User: The target is the Mu transposase domain-containing protein from Bifidobacterium jacchi.

Target sequence: MMIPLPVVPYETGERIGPRKVASDCHVVYRRNRYSAPHRLVGCMVELRETSDALEIWHGGERVAVHRLFDAGQSNRSSTRDADLPDKARWREWDEGRVRS

Starting minibinder: MLEEFIEKLGKRLSSKYGMKARVSEFIKDDEVYPSVFFSYTKNNHEYIFRVTLDKNGKYRLAFIDKKGKEKDRKLIRRIIKKEYKELKKELNQ

Backbone model:
């Protein structure tokens, strides 16, 4: 075999089909997780991979863009504060505080 | 150094409490903060929460929702506080 054919990644051949947004507000792609807006938990979204980004689409709109983790990375998450429900977003309290 | 701390915290809680840990990048205002998501199942309910370190290494804890029992969330908060302090002491001596 003088020149191996590029099988993956090619921009259109890999089925980045619908993914369900899990209860943690993330979808799974290549063993890593990427957040989507919390209102979409339980919904199906579509993924589109560009050269170094992962796009998440719902209802014809792009709802999230993440930097794609390197191929050797797994079991990692990319989480946007804006995707989380208000109570899970960045908070101003520090260690030792108890929320009521 | 903060990334190393967060990774060790994840491993510590997985080892001692059976929590599942996922190291993460938390993105706010175009800044990336070291973070770890935990999943912990108790009483047939999966509690999902995040521990994120600020620039000073102080932790912030957030659950993704208020489902489940408040007593379980309070227990989790106490566990995180205890283990963070113990790990911080172990690494700073």

Expert: All structures and binding outcomes here are computed predictions, not measurements.

User: In the first round, L61I changes binder Leu61 on strand 4, which grazes target Trp93. What's your best estimate: does it strengthen, weaken or preserve binding?

Expert: Roughly preserves it, by this estimate. Ile61 brushes Trp93 just as lightly, so the target probably senses little difference. The starting design remains the parent sequence, on which the next swap is made.

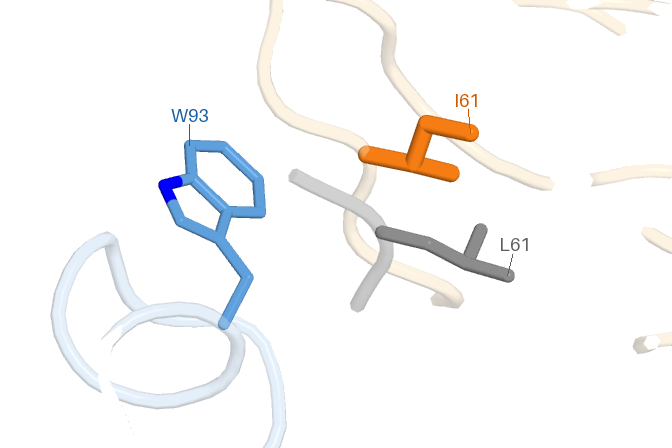
L61I near target Trp93, with the old side chain gray, the new one orange and the target's residues blue. Only one of the repeated predictions is pictured each time, with dashes for its possible hydrogen bonds; the text follows the consensus of the predictions, so the two can differ.

User: Binder Ile64, in a loop, rests against target Asp24. Classify I64L as affinity-enhancing, affinity-reducing or neutral.

Expert: Affinity-enhancing, as predicted, so I64L joins the parent sequence. Leu64 still rests on Asp24, while binder Tyr59 loses contact with target Glu95. Leucine's different branching may fit better, but the contacts don't explain the gain.

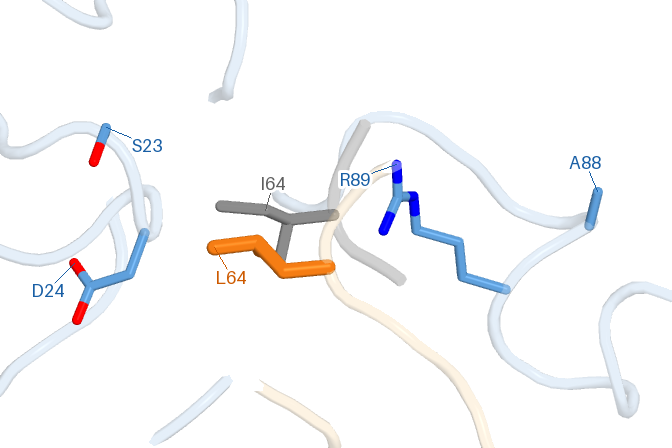
I64L beside target Ser23, Asp24, Ala88 and Arg89.

User: Binder Glu25 on strand 1 touches target Phe69 and pairs backbones with Ser77 and Thr79; binder Asp65 and Arg77 make no lasting contact. How do E25Q, D65Q and R77Q alter recognition?

Expert: Predicted recognition worsens, and the swaps are dropped. Gln25 keeps the pairing but leaves Phe69, Gln65 hydrogen-bonds to target Ser23's backbone, and Gln77 finds no partner. The lost packing may matter, though no swap is isolated.

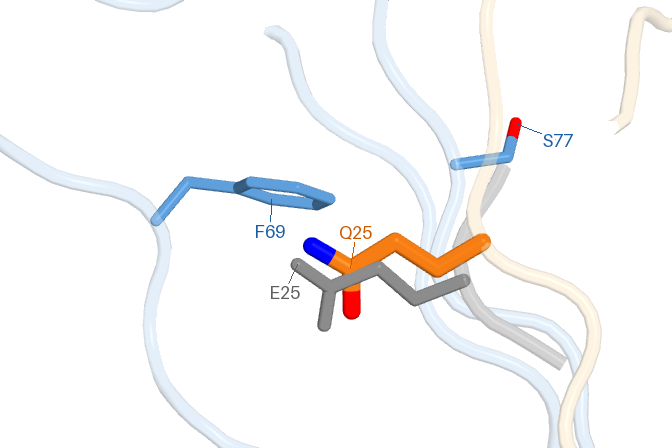
E25Q with target Phe69 and Ser77.

User: Binder Val23 pairs backbones with target Ser77, and binder Phe26 lies against target Thr79, Asp81, Leu84 and Trp90. Binder Arg60 touches Trp90 too, near target Arg97. Predict which way V23L, F26Y and R60H shift affinity.

Expert: Upward; affinity likely rises, and all three enter the parent sequence. Leu23 keeps the pairing. Tyr26 retains the ring's packing and adds hydrogen bonds to Asp81 and Trp90's backbone. His60 stays on Trp90 without placing arginine's positive charge by Arg97. Binder Lys28 gains a salt bridge to Asp81, while binder Ala21 loses a backbone bond to target Asn75. The added hydroxyl and reduced repulsion could both help, but the credit belongs to the set.

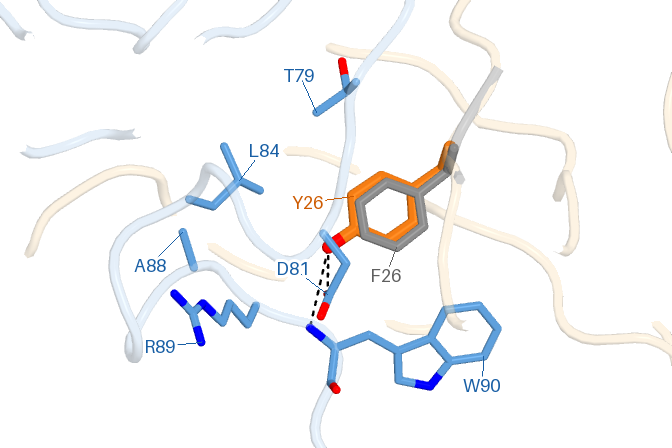
F26Y among target Thr79, Asp81, Leu84 and Trp90.

User: Binder Phe37 on strand 2 contacts target His26 and Thr79, and binder Lys58 skims target Glu95. What are F37M and K58R likely to do to binding?

Expert: Likely diminish it, so neither is kept. Neither new residue holds a target contact. Binder Ser24 also loses its hydrogen bond to Thr79, and binder Ala62 comes off target Ala88. Flexible methionine may be a poor substitute for a flat, rigid ring here.

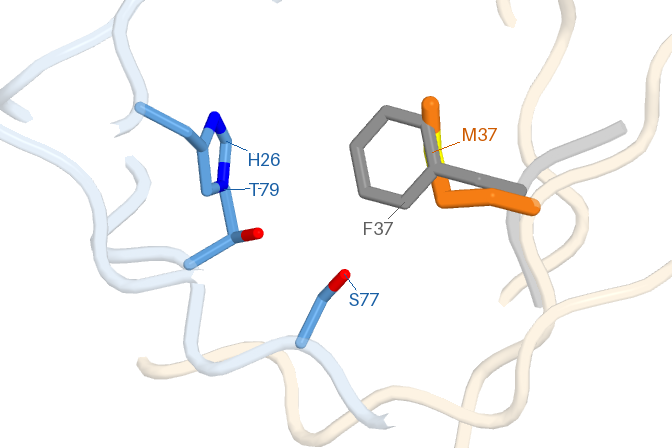
F37M near target His26, Ser77 and Thr79.

User: Take F37M and K58R again with K81A, at a binder helix 2 lysine lacking any stable target contact. Would you estimate stronger, weaker or preserved binding?

Expert: Weaker than the parent sequence, by this estimate, so the set is dropped. None of the three engages the target, and the same contacts disappear, although binder His60 gains a hydrogen bond to target Trp90. Trimming the lysine apparently cannot offset the other swaps.

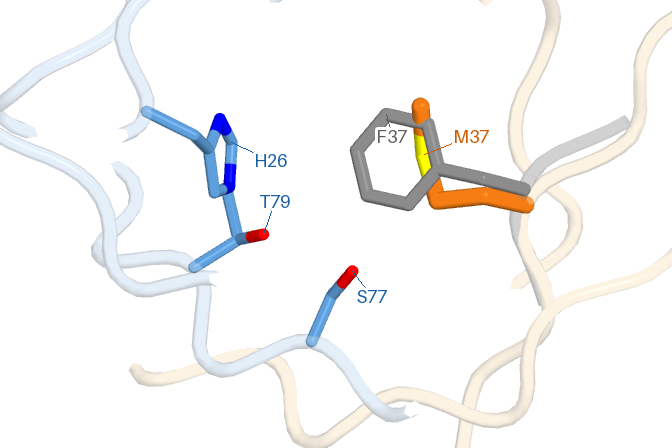
F37M shown with target His26, Ser77 and Thr79.

User: On binder strand 1, Glu25 touches target Phe69 and salt-bridges Arg67, Ile27 leans on target Thr79 and Arg80, and Lys28 meets target Asp81 and Trp90. How would you classify the E25T, I27K, K28W variant?

Expert: Strongly affinity-reducing in the prediction, and not kept. Backbone pairing survives, but Thr25 and Lys27 lose that side-chain packing, Trp28 touches only Asp81, and the salt bridges to Arg67 and Asp81 vanish. This suggests that pairing strands is insufficient without side chains to support it.

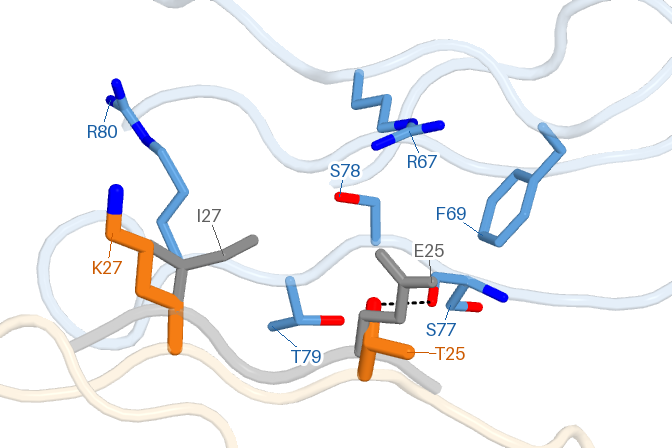
I27K and E25T along target Arg67, Phe69, Thr79 and Arg80.

User: Binder Glu25 has those same partners, binder Arg50 hydrogen-bonds to target Ala88's backbone, and binder Asp65 grazes target Lys87. How do E25W, R50K and D65I alter recognition?

Expert: Modelled recognition worsens, so the parent sequence stands. Trp25 covers target Arg67, Phe69 and Ser78 but cannot form the salt bridge. Lys50 keeps the Ala88 bond and reaches target Leu84, while Ile65 brushes target Ser23. With packing gained and a charge pair lost, the cause is unclear.

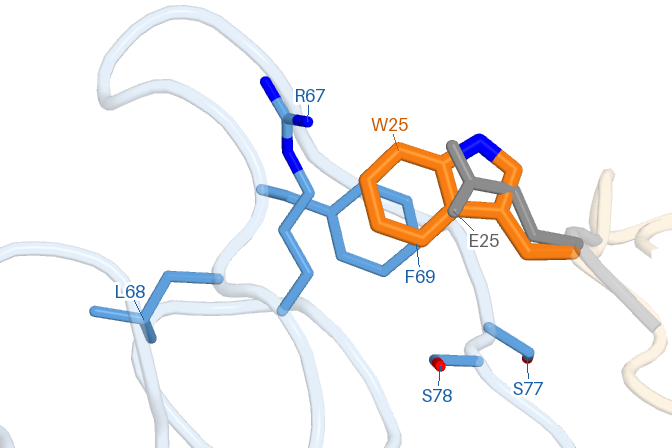
E25W against target Arg67, Phe69 and Ser78.

User: Binder Arg22 salt-bridges target Asp24, hydrogen-bonds to Ser77 and lies against Arg33, Asn75 and Arg76. Binder Lys66, in a loop, touches target Lys87. Predict the direction in which R22M and K66D shift affinity.

Expert: Upward; affinity likely rises, and both are carried forward. Met22 gives up the polar bonds but nestles against Arg33, Asn75, Arg76 and Ser77, while Asp66 salt-bridges Lys87. Each swap removes a positive charge from beside another, which plausibly helps, though their shares can't be separated.

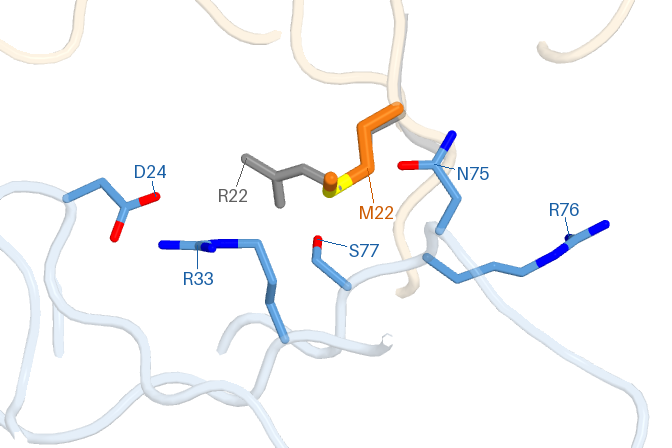
R22M among target Asp24, Arg33, Asn75, Arg76 and Ser77.

User: Binder Tyr26 contacts target Thr79, Asp81, Leu84 and Trp90, with a hydrogen bond to Asp81. What's Y26V likely to do to binding?

Expert: Likely diminish it greatly, so tyrosine stays. Val26 reaches only Trp90. Binder Ser24 loses a hydrogen bond to target Ser77, and binder Glu25 leaves target Phe69. Valine seems too short to fill the ring's space, and a new salt bridge from binder Arg50 to Asp81 doesn't compensate.

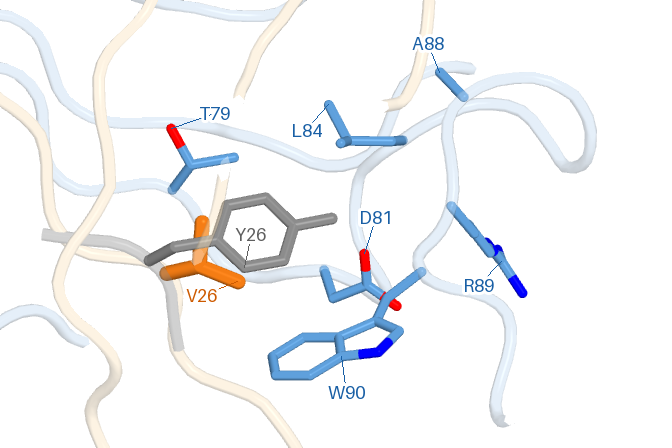
Y26V with target Thr79, Asp81, Leu84 and Trp90.

User: Binder Tyr33 on strand 2 rests on target Trp90, while binder Glu7 on helix 1 has no regular partner. Do you estimate that E7M with Y33Q strengthens, weakens or preserves binding?

Expert: Weakens it sharply, by this estimate, and both are dropped. Neither new residue holds the target, the binder shifts position, and its Thr52 and Asp54 also lose Trp90. Y33Q is the likelier cause, since its lost ring may have organised the surface around that tryptophan.

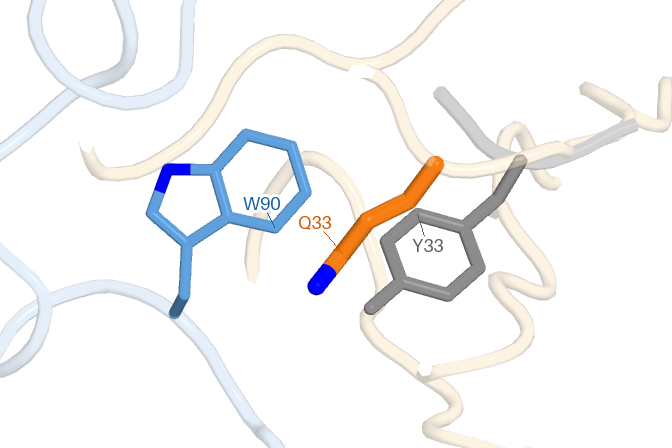
Y33Q beside target Trp90.

User: Binder Lys28 touches target Asp81 and Trp90, bonding to the latter's backbone, and binder His60 also meets Trp90. Classify the K28D, H60W variant.

Expert: Predicted to be strongly affinity-reducing, and not kept. No reliable bound arrangement emerges, so the new contacts are unknown. Aspartate might repel Asp81, or tryptophan might crowd Trp90, but both ideas are conjecture.

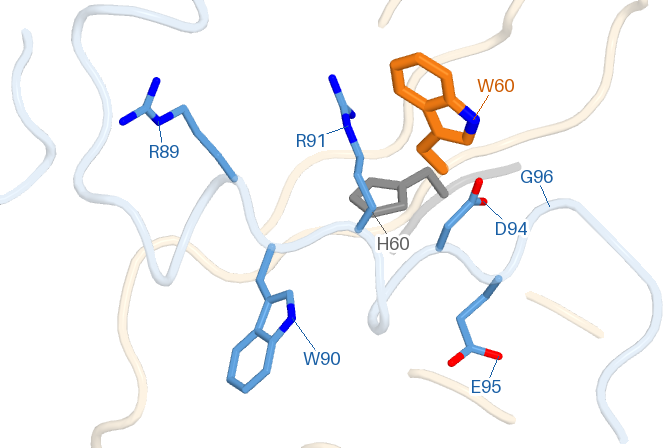
H60W near target Arg89, Trp90 and Arg91.

User: Binder Met22 lies across target Arg33, Asn75, Arg76 and Ser77, and binder Leu23 pairs backbones with Ser77. How do M22D and L23Q alter recognition?

Expert: Predicted recognition becomes far worse, leaving the parent sequence unchanged. Gln23 keeps the pairing, but Asp22 only skims the patch, and binder Ser24 loses a bond to Ser77. A negative charge might seem suited to these arginines, yet methionine's reach may count for more.

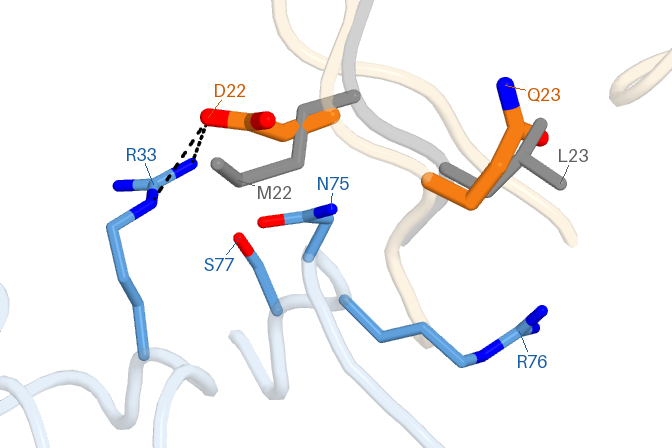
M22D and L23Q by target Arg33, Asn75, Arg76 and Ser77.

User: Binder Ala62 on strand 4 sits against target Ala88. Predict which way A62W shifts affinity.

Expert: Downward; affinity likely drops steeply, so alanine stays. Trp62 contacts target Arg89 and Trp90 and bonds to Arg89's backbone. However, binder Ser24 loses a bond to target Ser77, and binder Phe37 leaves target Thr79. The bulky ring probably wins local contacts at the expense of the wider fit.

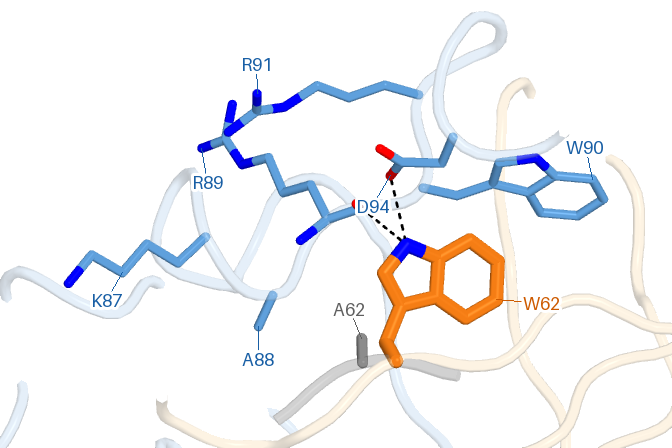
A62W against target Ala88, Arg89 and Trp90.

User: Binder Met22 covers the patch by target Arg33, binder Lys28 spans target Asp81 and Trp90, and binder Leu64 touches target Asp24. What are M22R, K28N and L64F likely to do to binding?

Expert: Likely diminish it severely; none is kept. Arg22 regains its bonds to target Asp24 and Ser77 but returns positive charge beside Arg33. Asn28 loses Trp90, while Phe64 adds contact with target Leu84. Repulsion and the lost Trp90 contact may outweigh the additions.

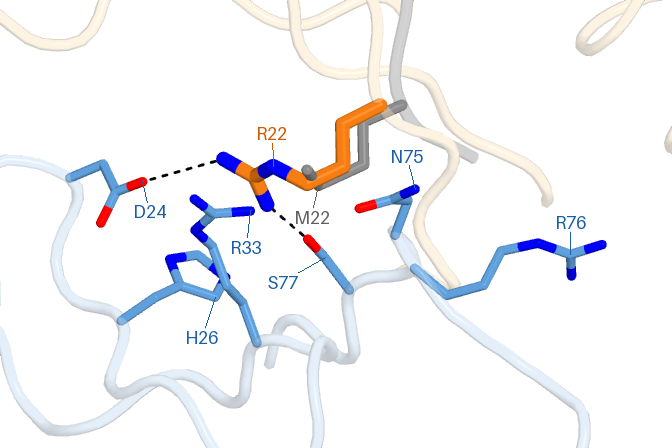
M22R with target Asp24, Arg33, Asn75 and Ser77.

User: Binder Leu23 pairs with target Ser77, and binder Phe37 leans on target Thr79. What's your best estimate for binding with L23V and F37M?

Expert: It weakens, by this estimate, and both are dropped. Val23 keeps the pairing and adds target Arg76, but Met37 merely grazes target Asp24. Binder Arg50 switches from target Ala88 to Thr79. Every round containing Met37 has fared worse, suggesting the ring matters, though that swap never appears alone.

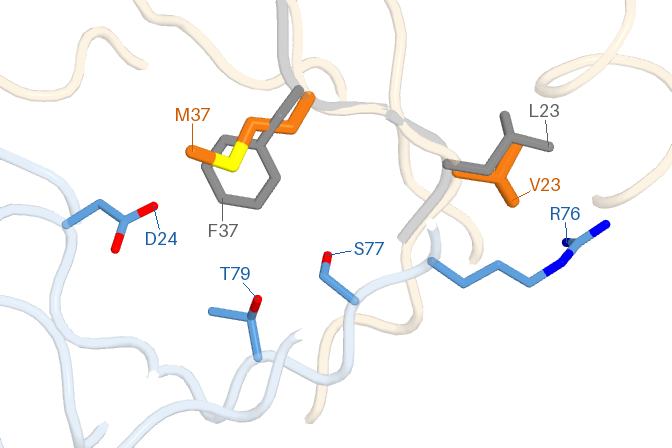
L23V and F37M near target Asp24, Arg76, Ser77 and Thr79.

User: On binder strand 3, Arg50 bonds to target Ala88's backbone and Thr52 touches target Trp90; binder Met22 still lies by target Arg33. How do M22R, R50Q and T52L alter recognition?

Expert: Computed recognition worsens greatly, so the parent sequence holds. Arg22 again neighbours Arg33, now without a salt bridge to target Asp24. Gln50 loses the Ala88 bond and only brushes target Thr79 and Leu84, while Leu52 retains Trp90. Repulsion and glutamine's shorter reach are both plausible causes.

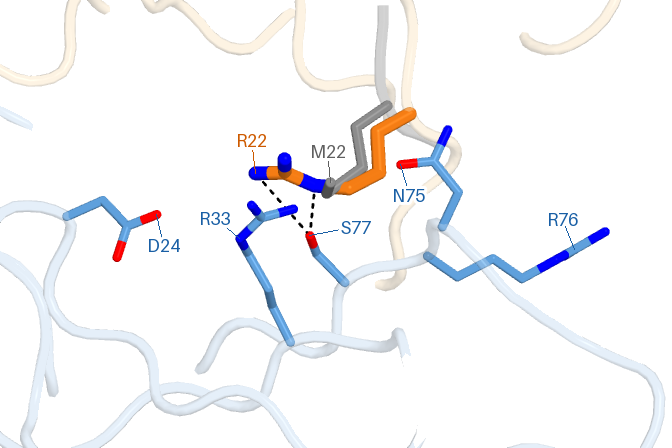
M22R beside target Asp24, Arg33, Asn75 and Arg76.

User: Binder Met22 contacts target Arg33 and Asn75 through Ser77, and binder Ala62 contacts target Ala88. Classify M22T with A62W.

Expert: Expected to be strongly affinity-reducing, and not kept. Thr22 retains only target Arg76. Trp62 presses on target Ala88, Arg89 and Trp90, and binder Ser24 again loses a bond to Ser77. A62W is very unfavorable alone, so threonine's share is uncertain.

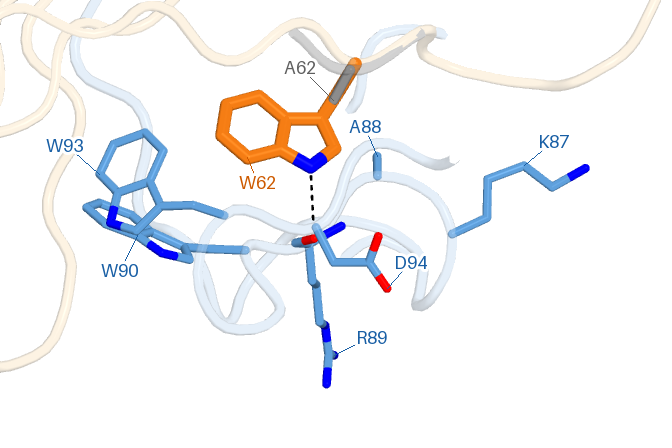
A62W among target Lys87, Ala88, Arg89 and Trp90.

User: Binder Glu25 salt-bridges target Arg67, touches Phe69 and pairs backbones with Ser77 and Thr79. Predict the direction in which E25R shifts affinity.

Expert: Neither direction; affinity is likely about unchanged, and glutamate stays. Arg25 keeps the pairing, lies along target Arg67, Phe69 and Ser78, and hydrogen-bonds to Ser78 and Arg67's backbone. These contacts may offset the like charges, implying that the salt bridge is replaceable.

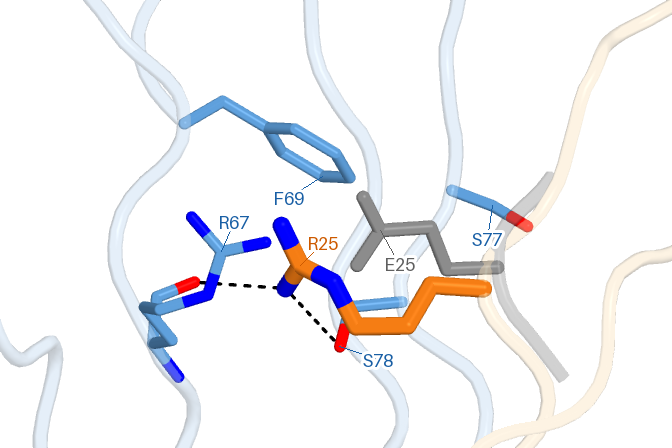
E25R alongside target Arg67, Phe69, Ser77 and Ser78.

User: Which design comes out best overall?

Expert: The one carrying R22M, V23L, F26Y, R60H, I64L and K66D. It is predicted to bind far better than the start, with a confidently modelled interface.

Final sequence: MLEEFIEKLGKRLSSKYGMKAMLSEYIKDDEVYPSVFFSYTKNNHEYIFRVTLDKNGKYHLAFLDDKGKEKDRKLIRRIIKKEYKELKKELNQ

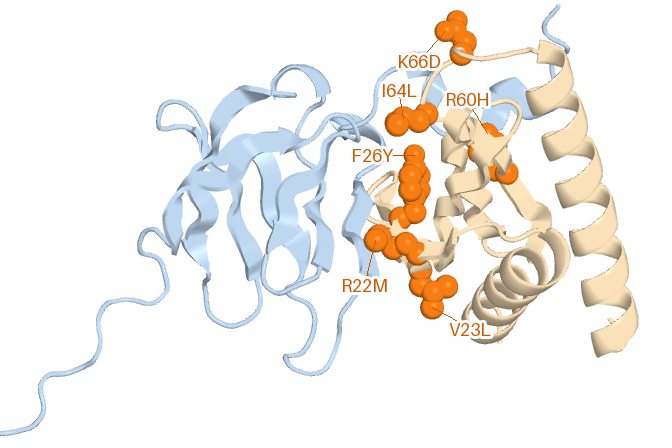
The final complex, with the target pale blue, the binder pale orange and side chains that differ from the start as orange spheres.

User: What does this target want from a binder?

Expert: The predictions favor a strand whose positions 23, 25 and 27 pair backbones with target Ser77, Thr79 and Asp81, supported by side-chain packing. The clearest preference is at binder position 26, where tyrosine supplies a broad ring and a hydrogen bond to Asp81. Position 25 accepts glutamate or arginine, both reaching target Phe69. Combined swaps suggest long, uncharged methionine at 22, hydrophobic isoleucine at 27 and aromatic phenylalanine at 37.

They also favor surrounding target Trp90 with binder Tyr26, Lys28, Tyr33, Thr52, Asp54 and His60. Nearby, the preferred binder has a long hydrogen-bond donor at 50 and small alanine at 62 for target Ala88, leucine at 64 against target Asp24, and aspartate at 66 opposite target Lys87.

The predictions argue most directly against shrinking binder position 26 to valine or enlarging 62 to tryptophan. Less certainly, they discourage charged or short residues at 22, replacing Lys28, and removing the rings at 33 and 37.